Researcher: The target is a secreted protein from Streptomyces: MTTYEPAGRSGRRRTGRWALLAATAALATALTAPPAAAGTGQETGTQRICNTRTGVSHTDHTGQTFTTDLYCENAVADVFASPQNYGTVVAKLVTTLSWFVCWETGELHAGGNRIWYYTQGDRILNWPLREGWGYVPAFYLWTAEDPFPGLPPCVPTLKQKTGS

The starting minibinder is: RDRDRDRDRDRDRDREEVRRYARARRRVRQAKAAVMAIEDRDSAEGQAAQETFLEAAKEARKFHFDVDDEEAFDKLVEEIDKEEEQ

The two are predicted to dock like this:
């Protein structure tokens, strides 16, 4: 598979090596060592990151386990107990590269959609039995699309939903 | 009935306050777009854009409305927001 590089579209090379037979007879001796792609220093340290991951493991305060997340750059954000009315802020998310385990439909927030992401905040503010787990309105995440592709929707807790 | 109080409040809700809220929400969306347009979020420009975004988000959170029908309220805010875009 080849790529072509038109602006904004990954190009693809369509063919294998048929062009290799062009008039390379005399000139192909430029087998210099590849340019120091070894100028490969480290991975660039400040790449923008927002992608789903599988094979992770997060367990929330109810014992529910999540094996997929969205690993995404975000603003410092409030983490809310419920996506339906903003409600109590249970935690602050102070890291700006964080994971989010599922999305939920909730109240229309200031970002103009109803997508909220479930996560665990870094600093507990209220309701410590929640251990900082709650919902962040999507506008705090630097996503290009909400809900983010590949992240599953949240499923309700099967046990005591009303809590007793 | 749970609608009596909300109906009075909804009829009397300050249209200007709803308009201020609609503007605050638009500023959040505009500020987010500005952050997303910056290539290096760690740059001084990127950090300033993120500070503007956080301030806009904080201002939007100051509004509180006691509404009976949240979906109808959200549509009203969207309608006002669209009218003011022009």
């Amino acid at each position: 598979m080849t790529t072509y590089e038109p602006a904004g579209r990954s190009g693809r090379r369509r063919t294998g090596r048929w062009a290799l037979l062009a008039a390379t007879a005399a000139l192909a001796t430029a087998l210099t060592a590849p340019p120091a792609a070894a100028g490969t220093g480290q991975e660039t340290g400040t790449q923008r990151i927002c992608n789903t991951r599988t094979g992770v493991s997060h367990t929330d305060h109810t014992g529910q386990t999540f094996t997929t997340d969205l690993y995404c750059e975000n603003a410092v954000a409030d983490v809310f107990a419920s996506p339906q009315n903003y409600g109590t802020v249970v935690a602050k998310l102070v890291t700006t590269l964080s994971w989010f385990v599922c999305w939920e439909t909730g109240e229309l927030h200031a970002g103009g959609n109803r997508i909220w992401y479930y996560t665990q905040g870094d600093r507990i503010l209220n309701w410590p039995l929640r251990e900082g787990w709650g919902y962040v309105p999507a506008f705090y995440l630097w996503t290009a699309e909400d809900p983010f592709p590949g992240l599953p929707p949240c499923v309700p807790t099967l046990k005591q939903k009303t809590g007793s | 009935r749970d609608r009596d109080r909300d109906r009075d409040r909804d009829r009397d809700r300050d249209r200007e306050e709803v308009r201020r809220y609609a503007r605050a929400r638009r500023r959040v969306r505009q500020a987010k777009a500005a952050v997303m347009a910056i290539e290096d979020r760690d740059s001084a420009e990127g950090q300033a854009a993120q500070e503007t975004f956080l301030e806009a988000a904080k201002e939007a959170r100051k509004f509180h409305f006691d509404v009976d029908d949240e979906e109808a309220f959200d549509k009203l805010v969207e309608e006002i927001d669209k009218e003011e875009e022009q």

Modeller: Nothing here is measured; all structures and effects on binding are computed predictions.

Researcher: Suppose the binder takes F53I and E70K. Phe53, in helix 2, packs against target Ala75, Phe139, Tyr140 and Trp142; Glu70, in helix 3, has no steady contact. What happens?

Modeller: Binding would probably weaken. The pose shifts, Ile53 reaches only Trp142, and Lys70 meets target Arg114. Lost aromatic packing and charge repulsion could both contribute.

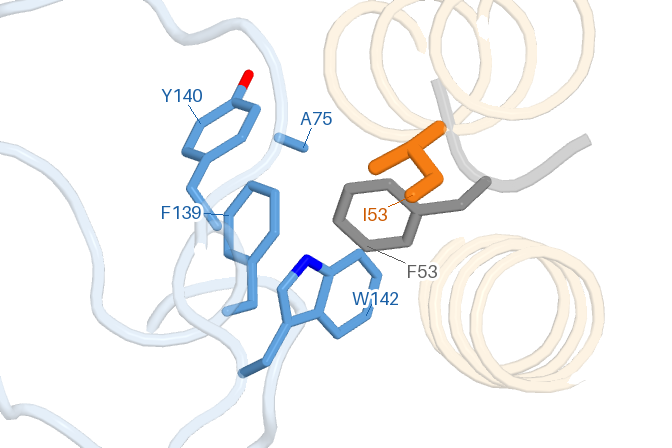
F53I beside target Ala75, Phe139, Tyr140 and Trp142, with the old side chain gray, the new orange and target residues blue. These views use one predicted model apiece and draw its polar contacts as dashes; some don't hold up in repeat predictions, and the text doesn't count them.

Researcher: Is the binder improved by D42F and Q50M? Neither loop residue Asp42 nor helix 2's Gln50 steadily touches the target.

Modeller: It appears not; predicted binding worsens greatly, with no reliable placement. Both swap polar for hydrophobic side chains, but the contacts offer no explanation.

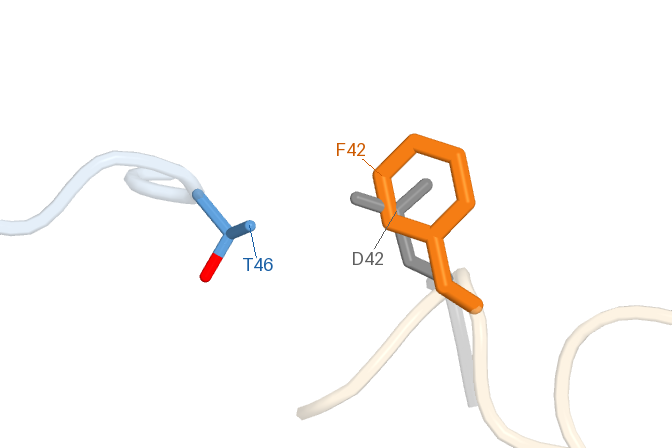
D42F overlaid on the earlier pose, with target Thr46.

Researcher: Does K32P with E70K gain or lose affinity? Lys32, in helix 1, packs against target Phe139 and Trp142 and hydrogen-bonds to Leu141's backbone; Glu70 lacks steady contacts.

Modeller: It loses much predicted affinity, and its position is uncertain. Proline cannot donate that bond and may kink the helix, though Lys70 could share the blame.

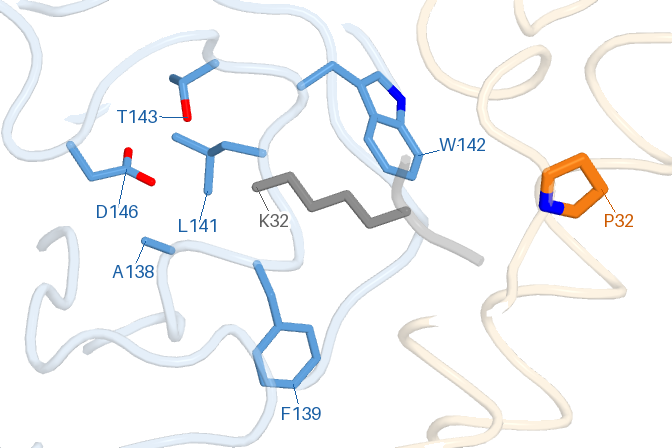
K32P overlaid on the earlier pose, with target Phe139, Leu141 and Trp142.

Researcher: Do K32M and Q50Y, replacing that same lysine and the non-contacting Gln50, improve binding, or are they a liability?

Modeller: They're a large predicted liability, leaving no dependable pose. Methionine's side chain cannot donate a hydrogen bond either, and tyrosine adds bulk; their effects are inseparable.

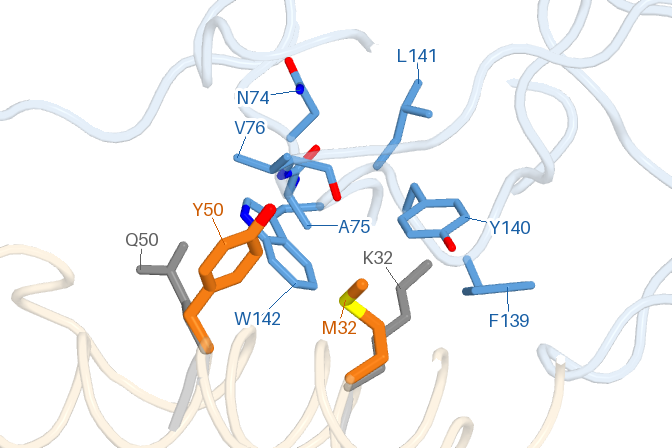
K32M and Q50Y overlaid on the earlier pose, with target Ala75, Phe139, Leu141 and Trp142.

Researcher: Suppose helix 2 takes L54I and A57Q. Leu54 grazes target Ala75 and Val76, while Ala57 rests on Phe139 and Tyr140. What happens?

Modeller: Binding would probably weaken sharply, with no clear arrangement emerging. Glutamine may crowd the aromatic rings, and isoleucine suits helices less well than leucine.

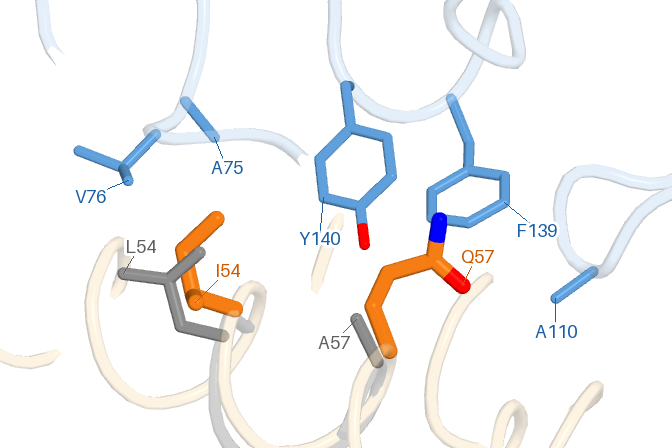
L54I and A57Q overlaid on the earlier pose, with target Ala75, Val76, Phe139 and Tyr140.

Researcher: Is the binder improved by R25Q and Q47L? Arg25, in helix 1, lies against target Ala110; Gln47, in helix 2, has no lasting contact.

Modeller: It appears so in the prediction, and this variant becomes the reference, the running best. Gln25 keeps Ala110 and hydrogen-bonds to target His109's backbone, while Leu47 stays off the interface. Binder Tyr21 and Lys32 gain bonds to the backbone of target Leu108 and Thr143, respectively. A shorter, neutral side chain may fit this loop better, though Leu47 could contribute.

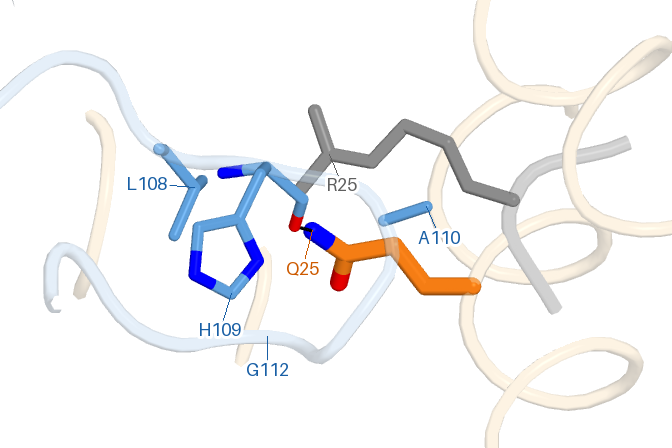
R25Q beside target Leu108, His109 and Ala110.

Researcher: Does Q25D with R41S gain or lose affinity? Gln25 holds that backbone bond; loop residue Arg41 salt-bridges target Glu73 and hydrogen-bonds to Thr96.

Modeller: Predicted affinity falls steeply, and placement becomes unreliable. Aspartate lacks glutamine's reach and hydrogen-bond donor, while serine cannot form a salt bridge. Either might matter.

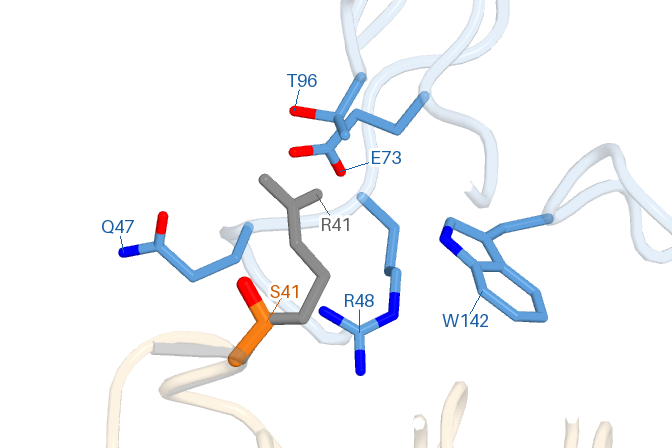
R41S overlaid on the earlier pose, with target Arg48, Glu73 and Thr96.

Researcher: Do A57P and A60Q in helix 2 help, or are they a liability? Ala57 sits against target Phe139, and Ala60 brushes Ala110.

Modeller: They're a severe predicted liability, with no convincing pose. Proline probably distorts the helix, and glutamine may lack room.

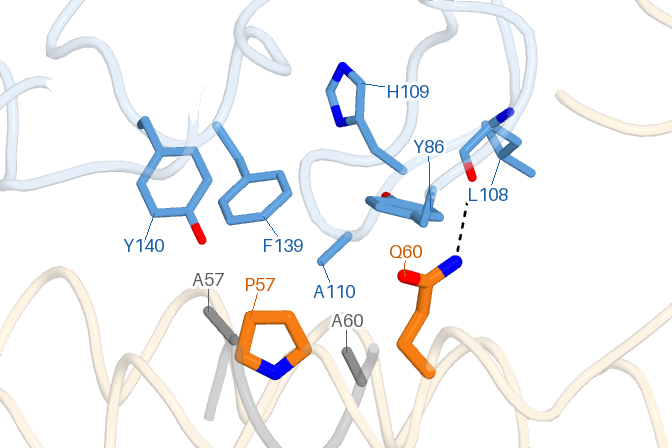
A57P and A60Q with target Ala110, Phe139 and Tyr140.

Researcher: Suppose R41K and E70L are introduced. Arg41 engages target Glu73 and Thr96, and Glu70 now salt-bridges target Arg114. What happens?

Modeller: Binding would likely weaken greatly. In a shifted pose, Lys41 only grazes target Arg48, and Leu70 touches Arg114 without pairing charges. Losing both salt bridges plausibly loosens the fit.

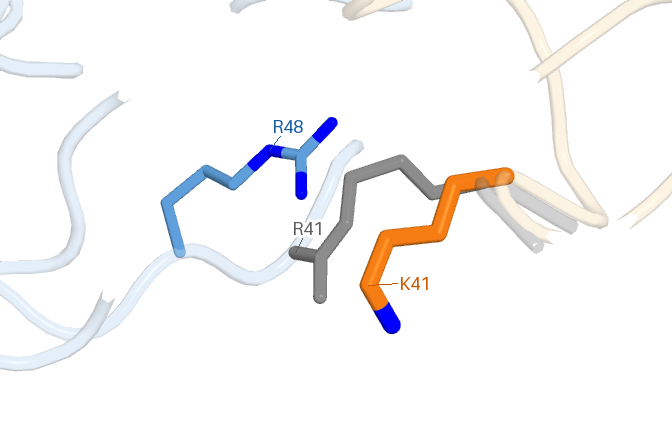
R41K with target Arg48, the old binder overlaid on the new pose.

Researcher: Is the binder improved by K32R and H64W? Lys32 packs against target Trp142 and bonds to the backbone of Leu141 and Thr143; loop residue His64 has no steady partner.

Modeller: It appears so; predicted binding improves, making this the reference. Arg32 keeps those contacts, packs against target Phe139, and adds hydrogen bonds to its backbone and Thr143's side chain. Trp64 merely skims target Glu107. Arginine's broad, donor-rich tip is the likelier cause, though it isn't isolated.

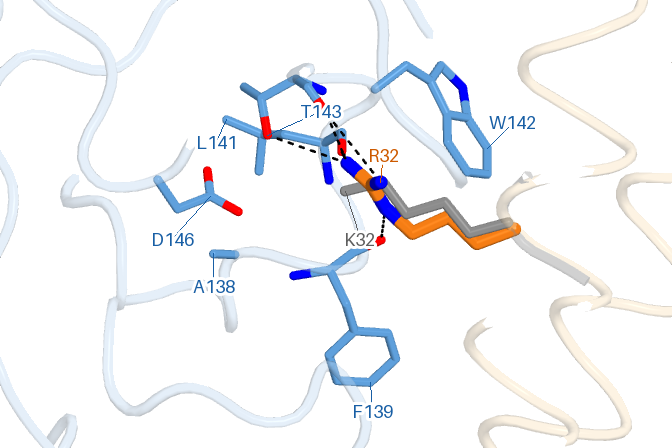
K32R beside target Phe139, Leu141, Trp142 and Thr143.

Researcher: Does A22V with E70D gain or lose affinity? Ala22, in helix 1, is off the interface; Glu70 pairs with target Arg114.

Modeller: It gains predicted affinity and becomes the reference. Val22 makes no steady contact, Asp70 keeps the salt bridge, and binder Val77 now meets target Leu108. The shorter acid may draw helix 3 closer, but valine could also contribute.

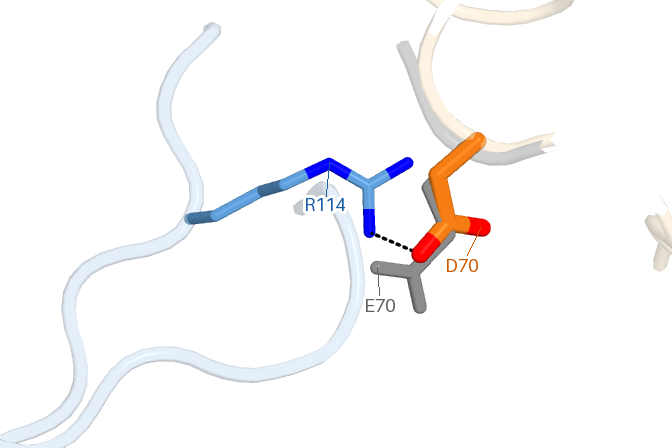
E70D beside target Arg114.

Researcher: Do R41K and K58A help, or are they a liability? Arg41 now pairs with target Glu73 and packs against Trp142 and the like-charged Arg48; helix 2's Lys58 lacks steady contacts.

Modeller: Neither; they're about neutral in the prediction, so the reference stands. Lys41 keeps only Trp142, Ala58 stays clear, and binder Met36 and Ile38 lose their backbone bonds to Arg48. Reduced repulsion might offset these losses. This suggests E70L mattered in the earlier R41K variant, although the references differ.

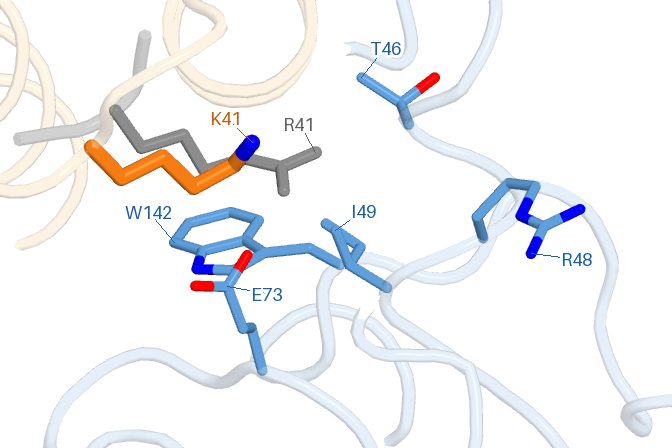
R41K beside target Arg48, Glu73 and Trp142.

Researcher: Suppose helix 2 takes Q50G and K62Q. Gln50 now leans on target Trp142; Lys62 has no steady contact. What happens?

Modeller: Binding would probably weaken considerably. Neither new residue holds the target, and binder Ile38 loses its bond to target Arg48. Glycine removes packing and may loosen the helix.

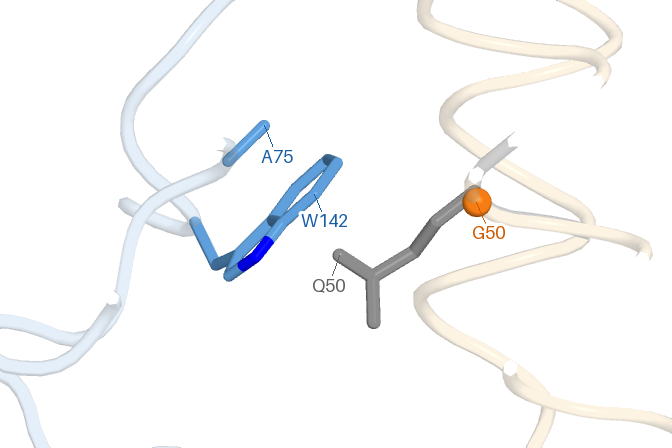
Q50G beside target Ala75 and Trp142.

Researcher: Is the binder improved by R32E and F73V? Arg32 bonds to target Phe139, Leu141 and Thr143; Phe73, in helix 3, packs against target Leu108.

Modeller: It appears not; predicted binding is far worse, with no trustworthy pose. Glutamate cannot donate to backbone carbonyls, and valine may fall short of Leu108.

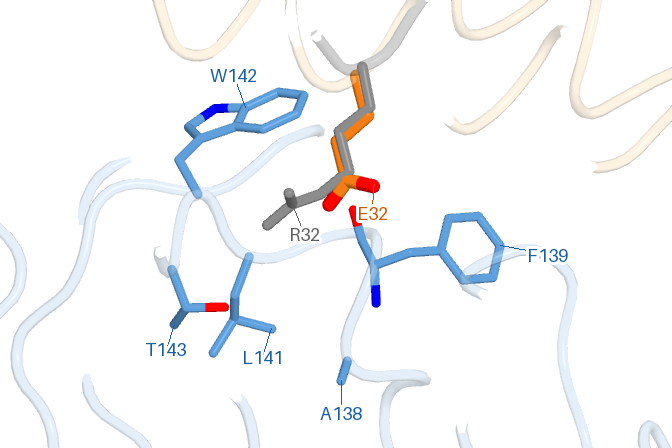
R32E overlaid on the earlier pose, with target Phe139, Leu141, Trp142 and Thr143.

Researcher: Does A57M with W64M gain or lose affinity? Ala57 nestles against target Phe139 and Tyr140; Trp64 has no lasting contact.

Modeller: It loses much predicted affinity. Met57 touches target Ala110 and Tyr140 but leaves Phe139, and Met64 stays clear. Binder Arg32 loses its bond to Thr143's side chain, and Ile38 its bond to Arg48. Extra bulk at 57 may displace the binder, though W64M could matter.

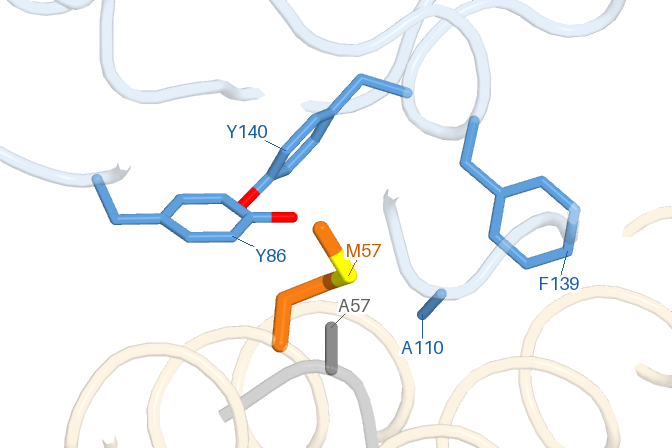
A57M beside target Ala110, Phe139 and Tyr140.

Researcher: Which design is best overall?

Modeller: The one carrying A22V, R25Q, K32R, Q47L, H64W and E70D, confidently placed and predicted to bind far better than the start: RDRDRDRDRDRDRDREEVRRYVRAQRRVRQARAAVMAIEDRDSAEGLAAQETFLEAAKEARKFWFDVDDDEAFDKLVEEIDKEEEQ

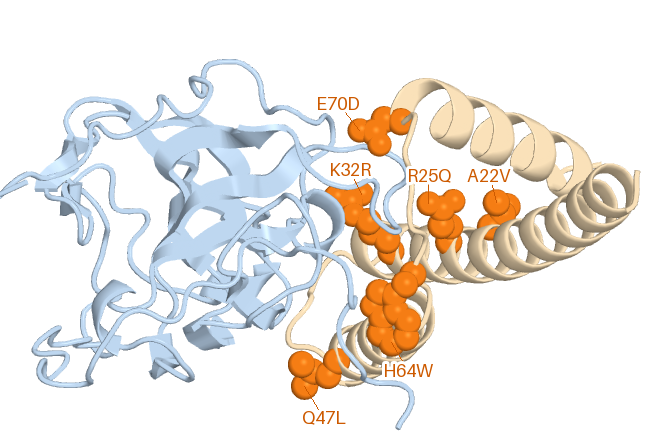
The final complex, target pale blue and binder pale orange, with changed side chains as orange spheres.

Researcher: What does this target want from a binder?

Modeller: The predictions favor covering target Phe139, Tyr140 and Trp142 with aromatic Phe53, small Ala57 and neighbouring Val28, Val35, Met36 and Gln50. They favor hydrogen bonding to the target's backbone, from arginine at 32 and glutamine at 25. In helix 3, acidic Asp70 and Asp74 pair with target Arg114, while hydrophobic Phe73 and Val77 cover Leu108. Binder Arg61 and Arg41 pair with target Asp78 and Glu73, though lysine at 41 can be tolerated.

They disfavor proline or glycine in the contacting helices, bulk at 57, losing the donor at 32, and lysine or leucine at 70. Every substitution comes paired with another, so these individual preferences remain inferences.